The binder covered a stretch of RlpA, a probable endolytic peptidoglycan transglycosylase from an unclassified Leptolyngbya, where loops and short strands lie beside a small aromatic helical patch. Exposed rings mingle there with charged side chains. All structures and rankings below were computed, and none was tested by experiment.

Target sequence: MPALEANPAGLTPQISGDGDIAAAQLEGQTVFVLPEDIYGPYADHPALTVAHWVNNLRDALDAPPLDPSPIHMVAEGLGETSQKLEGIASWYGPYFHGRQTATGEIFDQHDLTAAHKTLPFDTTLKVRNLLNDKTVVVRINDRGPYIGDRSLDLSYAAAQCLGAEEIGLIPYEATILAEGIPRAWQGDAVAIR

Starting binder, 63 residues: MNLPERIRIIVDVHKEPHAAHVRMRVFDADTGELVYAAKDTVYDPNNDELIEEVIRAMLEELQ

A model of the two together, with the target as the first chain:
């Protein structure tokens, strides 16, 4: 893979318009395609899995990681609305893991979810950490926080995506996402076949 | 919010050395099903006034 060693920052994730085929490309060439029966923390999310593998390769070759939110949004057919919110976010994890959220779901600190005091459940947000410009896509499935000038409480996994797990509190901007007609990366991902 | 006419509210405060975790759960008193929940964490576990403020804010969301 001499081309990859020469240009690791050119490695990008791709997903087909129907979300079934996830691949990594370099300079218009397919480097790998995800196997159909994958396992791991993102087994149900081919887009997140391929972005994770791409970022592991980039890191091994001293290239900066890509933001996975764009491919995540494409895979789920989500687009930005004009509705934004901002504030201070915290995160929650170990104590609440395995307990019911406000929707009755079992909180899994490794899912990409968040709590908000008033947003409708299943609202999807693209959250940006204003300290480092990292982003993550989360679904609202819980209520809180109520004090400390905080307006969003992230899962541990979401905080990790934002680089916020050590600092604890971050200033954020979030954009409400909505379903739209997908603008898939169909050309490159389909060409892999 | 569309709560049942009869509810049971359970508030739990769990203290750790550096935090107090607060859970409120609201059940339908007739069916026993969870109909609402809320949570927060206070990073001063000995600040009872702040813990009480969290509980008050949670209860106000039910009205």
């Amino acid at each position: 893979m001499p081309a990859l060693e020469a240009n690791p920052a050119g490695l990008t994730p791709q997903i087909s318009g129907d979300g079934d085929i996830a691949a990594a490309q370099l300079e218009g060439q397919t480097v790998f395609v995800l196997p159909e029966d994958i396992y791991g923390p993102y087994a149900d999310h081919p887009a997140l899995t391929v972005a994770h593998w791409v970022n592991n390769l980039r890191d091994a070759l001293d290239a900066p990681p890509l933001d996975p939110s764009p491919i995540h949004m494409v895979a789920e057919g989500l687009g930005e609305t004009s509705q934004k919110l901002e504030g201070i976010a915290s995160w929650y994890g170990p104590y609440f893991h395995g307990r019911q959220t406000a929707t009755g779901e079992i909180f899994d600190q490794h899912d990409l979810t968040a709590a908000h005091k008033t947003l409708p459940f299943d609202t999807t947000l693209k959250v940006r950490n204003l300290l480092n410009d990292k982003t993550v896509v989360v679904r609202i499935n819980d209520r809180g926080p109520y004090i400390g000038d905080r307006s969003l409480d992230l899962s541990y996994a979401a905080a990790q995506c934002l680089g916020a797990e050590e600092i604890g509190l971050i200033p954020y901007e979030a954009t409400i996402l909505a379903e739209g007609i997908p603008r898939a990366w169909q050309g490159d991902a389909v060409a892999i076949r | 919010m569309n709560l049942p006419e009869r509810i049971r509210i359970i508030v739990d405060v769990h203290k750790e050395p550096h935090a107090a975790h607060v859970r409120m759960r609201v059940f339908d008193a007739d069916t026993g099903e969870l109909v609402y929940a809320a949570k927060d964490t206070v990073y001063d576990p000995n600040n009872d006034e702040l813990i009480e403020e969290v509980i008050r804010a949670m209860l106000e969301e039910l009205q």

The binder's third strand ran along the target loop carrying P145, Y146 and I147, with its helix against the same loop. Its first two strands reached target Y95 and F96. The starting design was the first lead, and every mutation was made on the binder.

## Design 1: D40Q+M58K

Binder D40, in the third strand, lay against target P145 and Y146, formed a salt bridge with R150 and hydrogen-bonded to the backbone of Y146 and I147. M58, in the helix, rested on target Y146. The design ranked lower than the start and could not be placed with confidence. Glutamine gave up the charge that paired with R150, while lysine put a charge on a hydrophobic contact, and either may have hurt.

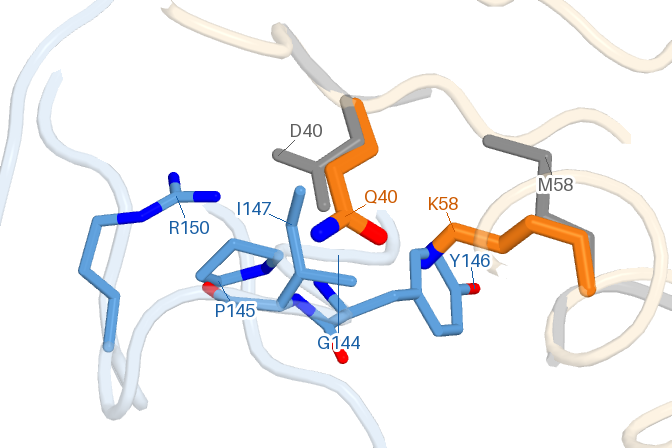
D40Q+M58K overlaid on the starting pose near target Y146, I147 and R150, with old side chains gray, new ones orange and target residues blue. Throughout, dashed lines are the polar contacts of just the one model drawn; only those that persist from model to model count as bonds in the text.

## Design 2: M1R+K39G+D40E+Y43N

Binder K39 lay against target Y92 and F96 and paired with D153, next to D40 and its bridge to target R150. Binder Y43 grazed target W91, and M1 had no lasting contact. This combination ranked lower, with no reliable placement. Glycine removed the lysine's packing and charge and tends to loosen a strand, making it a plausible culprit.

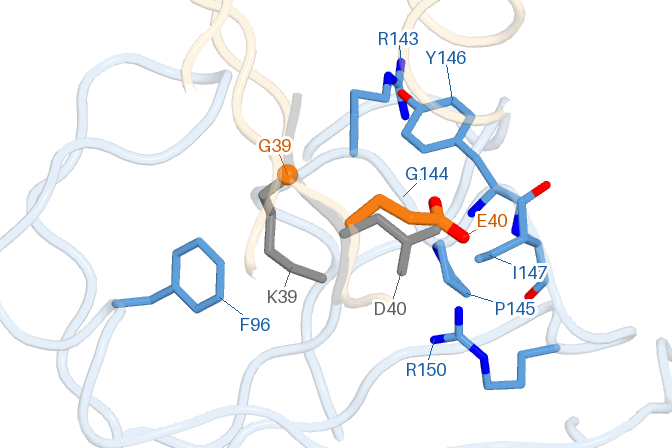
D40E and K39G overlaid on the starting pose near target F96, Y146 and R150.

## Design 3: M58H+E61M

Both positions were in the binder's helix, where M58 touched target Y146 and E61 formed a salt bridge with target K117. The pair ranked lower, and its position on the target was uncertain. Methionine could not keep the bridge, and histidine may have suited Y146 less well than a flexible, nonpolar chain.

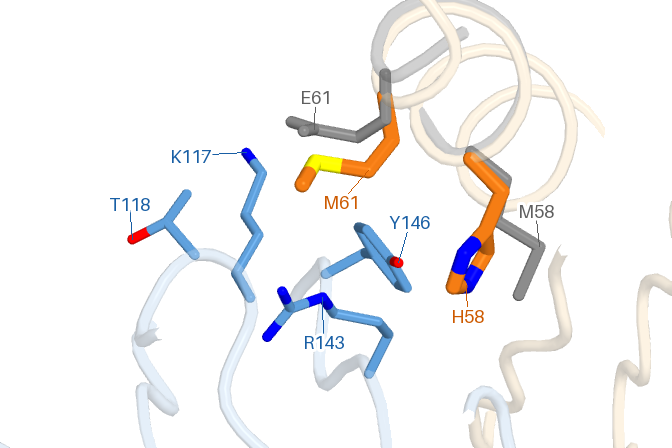
E61M and M58H overlaid on the starting pose near target K117 and Y146.

## Design 4: A37E+K39R

Binder A37 sat against target A102, and K39 reached target Y92, F96 and D153. The result ranked lower, without a dependable binding mode. Arginine kept the positive charge, so its broader tip may have fitted poorly, or glutamate may have crowded the alanine's site.

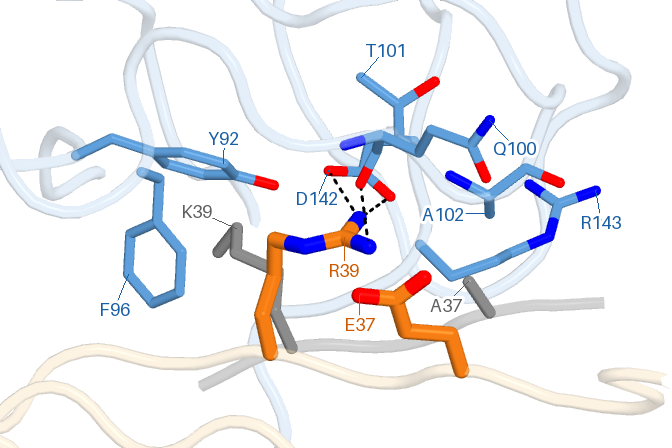
K39R and A37E near target Y92, F96 and A102.

## Design 5: R23F+T41H

Binder R23, in the second strand, touched target Y95, F96 and R99, bringing two positive charges close together. T41 only brushed target F96, I147 and R150. The design ranked far higher and became the current lead.

The new F23 packed against target F96 and R99, while H41 lightly touched S90, W91, I147, R150 and D153. Binder K39 switched its salt bridge from target D153 to D142, and Y36 and A37 shifted onto target A102 and Q100, respectively. Replacing charge repulsion with a ring that could lie against arginine probably helped, though the histidine's share was not separated.

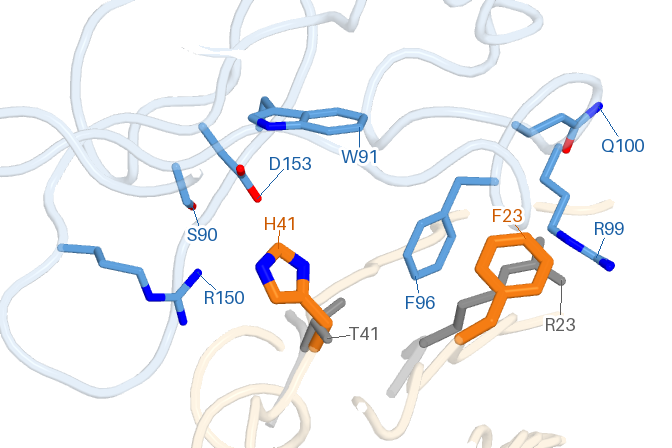
R23F and T41H near target F96, R99, R150 and D153.

## Design 6: A38L+V54N

Binder A38 touched target Y146, and V54 in the helix touched target I147. The design ranked level with the current lead, which was retained. Both replacements kept those partners. Binder Y43 gained contact with target S90, while Y36 lost a hydrogen bond to target Y146 and E53 left target I147. These two sites seemed tolerant, although opposing effects could have cancelled.

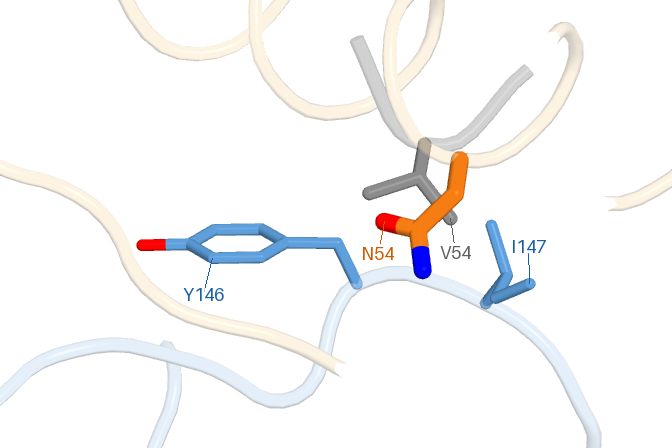
V54N near target Y146 and I147.

## Design 7: F23R+D40E+V42L+Y43N

Binder F23 lay on target F96 and R99, and D40 bridged to target R150. V42 skimmed target I147, and Y43 touched target L169. The ranking fell far lower, and no trustworthy complex emerged. Restoring arginine presumably revived the repulsion with R99, and the longer glutamate may have misplaced the carboxylate at position 40.

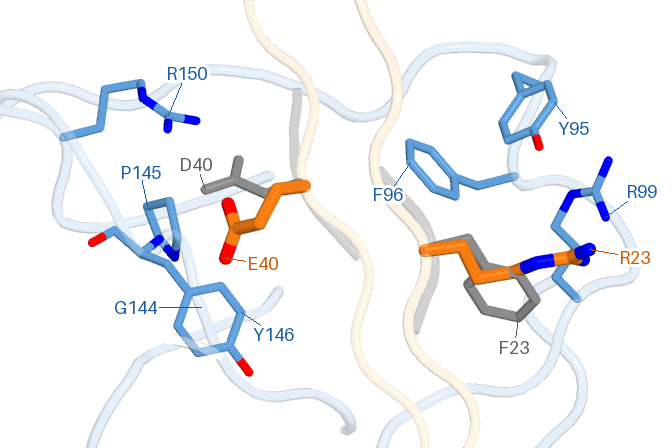
D40E and F23R overlaid on the lead's pose near target F96, R99 and R150.

## Design 8: Y36F+A57G

Binder Y36 rested on target A102 and hydrogen-bonded to Y146, which binder A57 also touched. This design ranked higher and took over as the current lead.

F36 kept the A102 contact without the hydrogen bond, and G57 only grazed Y146. Binder K39 gained a hydrogen bond to the backbone of target Q100, and V42 settled on target I147. Binder E61 traded its bridge with target K117 for contact with R143, while F23 left target F96. Trimming both side chains may have let the binder reseat, but the contacts offered no clear explanation.

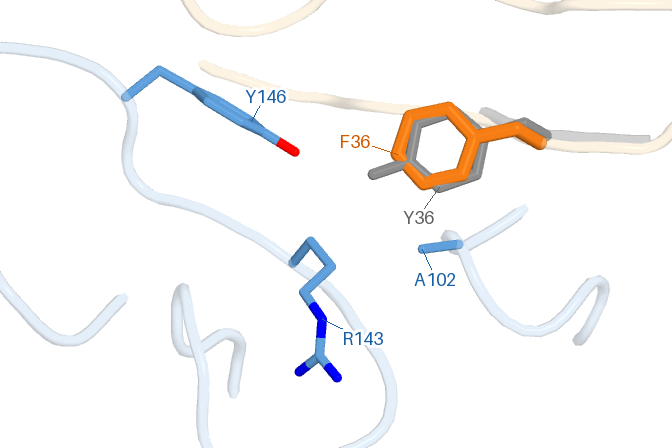
Y36F near target A102, R143 and Y146.

## Design 9: H14I+L50R+E53Q+M58H

Binder H14 touched target Y95. Along the helix, L50 and E53 lay against target I147, and M58 against target Y146. The design ranked far lower and had no well-defined placement. Arginine and histidine made the helix face more polar where it met hydrophobic side chains, a likely cost, though no mutation could be blamed alone.

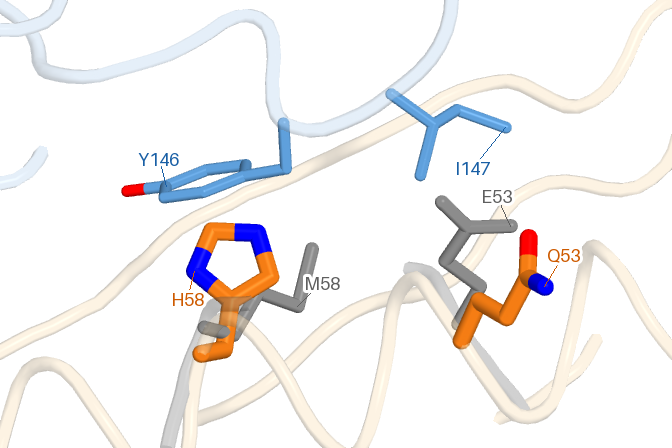
M58H and E53Q overlaid on the lead's pose near target Y146 and I147.

## Design 10: V22I+A37V

Binder V22 had only a glancing contact with target F96, and A37 touched target Q100. Together the mutations ranked far lower than the current lead.

I22 remained marginal, while V37 touched target Q100, T101 and A102. Binder F23 regained target F96, but F36, K39 and E61 lost target A102, F107 and R143, respectively. The branched valine may have wedged the third strand away, gaining local contact at its neighbors' expense.

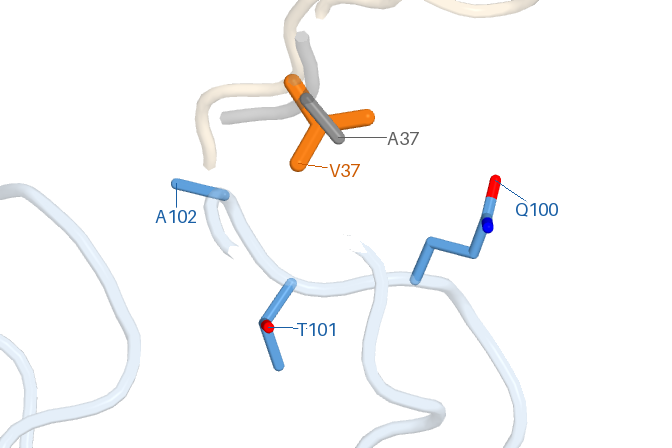
A37V near target Q100, T101 and A102.

## Design 11: F23Y+A38D+V54A+E61Q

Binder F23 touched target R99, A38 touched target Y146, and V54 touched target I147. E61 lay against target R143 and Y146. The set ranked higher, and all four mutations were carried into the current lead.

Y23 packed on target F96 and R99 and hydrogen-bonded to the Q100 backbone. D38 hydrogen-bonded to target Y146, despite lying near the like-charged D142. A54 kept target I147, and Q61 hydrogen-bonded to the backbone of target K117. Binder K39 returned its salt bridge to target D153 and swapped the Q100 backbone for that of R143, while D40 regained the target I147 backbone. These hydrogen bonds plausibly helped together.

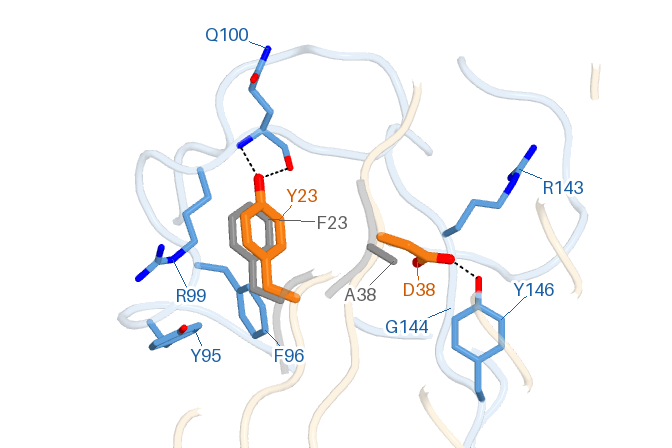
F23Y and A38D near target F96, R99, Q100 and Y146.

## Design 12: L34I+K39I+L50F+A54L

Binder L34 touched target Q100, and L50 and A54 touched target I147. K39 lay along target Y92, F96 and D142, bonding to D153 and the R143 backbone. The design ranked far lower, with its placement unresolved. Isoleucine could supply neither of the lysine's polar interactions, and enlarging both helix residues may have crowded I147.

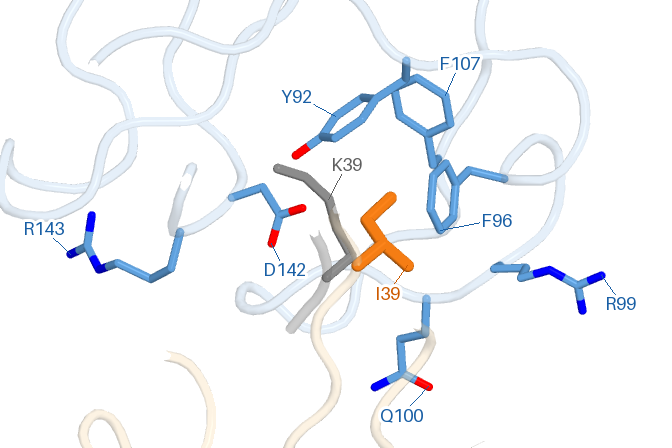
K39I near target Y92, F96, D142 and R143.

## Design 13: Y23N+E53F+G57N+Q61W

Binder Y23 contacted target F96, R99 and the Q100 backbone. In the helix, E53 touched target I147, G57 grazed Y146, and Q61 met Y146 and the K117 backbone. This variant ranked far lower and yielded no convincing complex. Asparagine lacked the tyrosine's ring and reach, and the bulkier helix face may also have interfered.

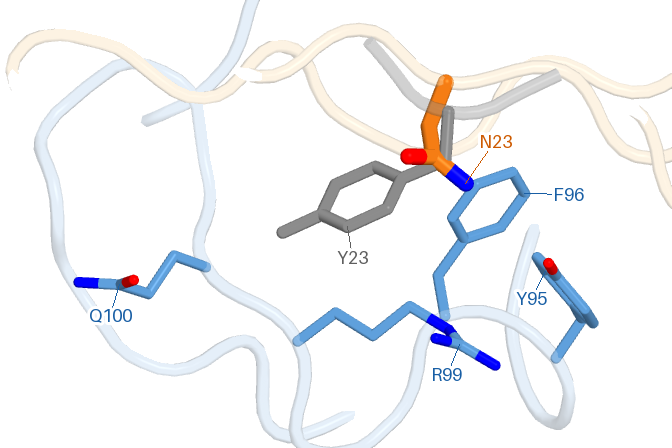
Y23N overlaid on the lead's pose near target F96, R99 and Q100.

## Design 14: D38W+D40I

Binder D38 hydrogen-bonded to target Y146, while D40 held target R150 and the backbone of Y146 and I147. Replacing both ranked far lower and left the binding mode in doubt. Both aspartates lay near acidic target residues, D142 and D153, but any relief from that repulsion was apparently outweighed by lost polar bonds or added bulk.

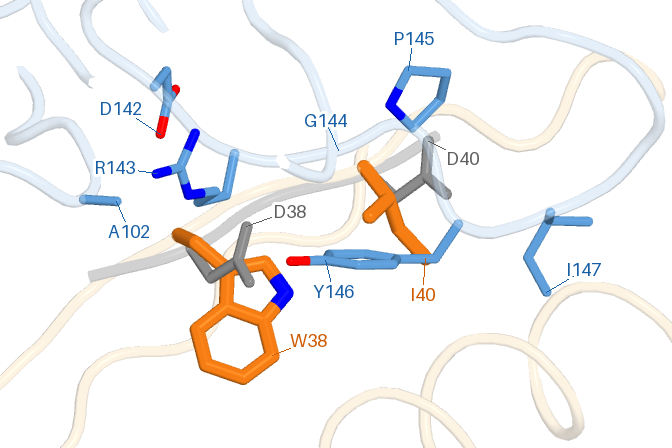
D40I and D38W near target D142, Y146 and I147.

## Design 15: A37N+D40M

Binder A37 shared a backbone hydrogen bond with target A102, and D40 paired with target R150 and the nearby loop backbone. The design ranked far lower, with no settled position on the target. Methionine could not form the salt bridge, and asparagine may have been too large for such a close backbone approach.

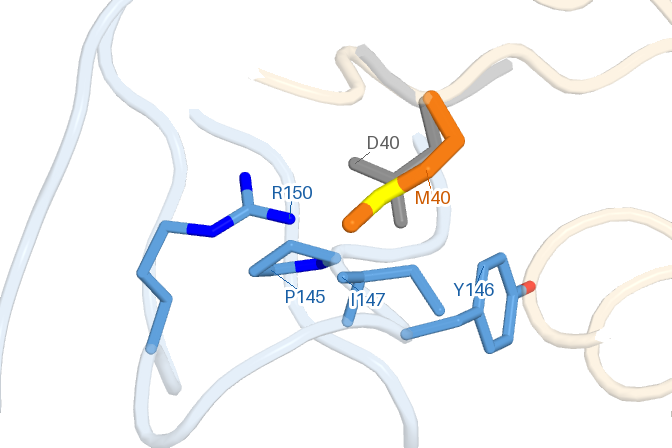
D40M overlaid on the lead's pose near target P145, Y146, I147 and R150.

## The overall lead

Design 11 was the best, ranking far higher than the start with a confidently predicted interface. It carried R23Y+Y36F+A38D+T41H+V54A+A57G+E61Q.

Final sequence: MNLPERIRIIVDVHKEPHAAHVYMRVFDADTGELVFADKDHVYDPNNDELIEEAIRGMLEQLQ

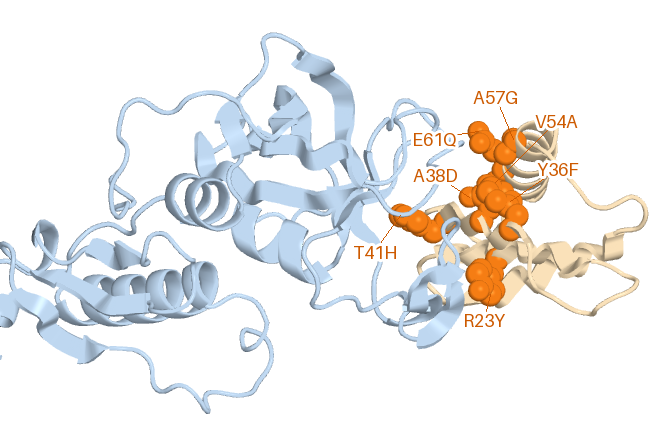
The final complex, with the target pale blue, the binder pale orange and side chains changed from the start as orange spheres.

## What the predictions favored

The binder's third strand carried the core of the modelled interface. The predictions favored aspartate at 40, facing target R150 and the loop backbone, and lysine at 39, reaching past target Y92 and F96 to an aspartate. Alanine at 37 appeared to suit the close approach to target A102. Every design replacing one of these ranked lower, even with a similar side chain, though always alongside other mutations. Binder F36, D38 and H41 completed the strand's contacts, with H41 hydrogen-bonding to target R150 and D153.

At binder position 23, the predictions favored an aromatic ring against target F96 and R99, with tyrosine also reaching the Q100 backbone. On the helix, they favored leucine at 50 and methionine at 58 against target I147 and Y146, small residues at 54 and 57, and glutamine at 61 near target K117. They argued against a positive charge beside target R99, extra bulk at binder position 37, loss of the charges at 39 and 40, and new charges or large rings on the helix face.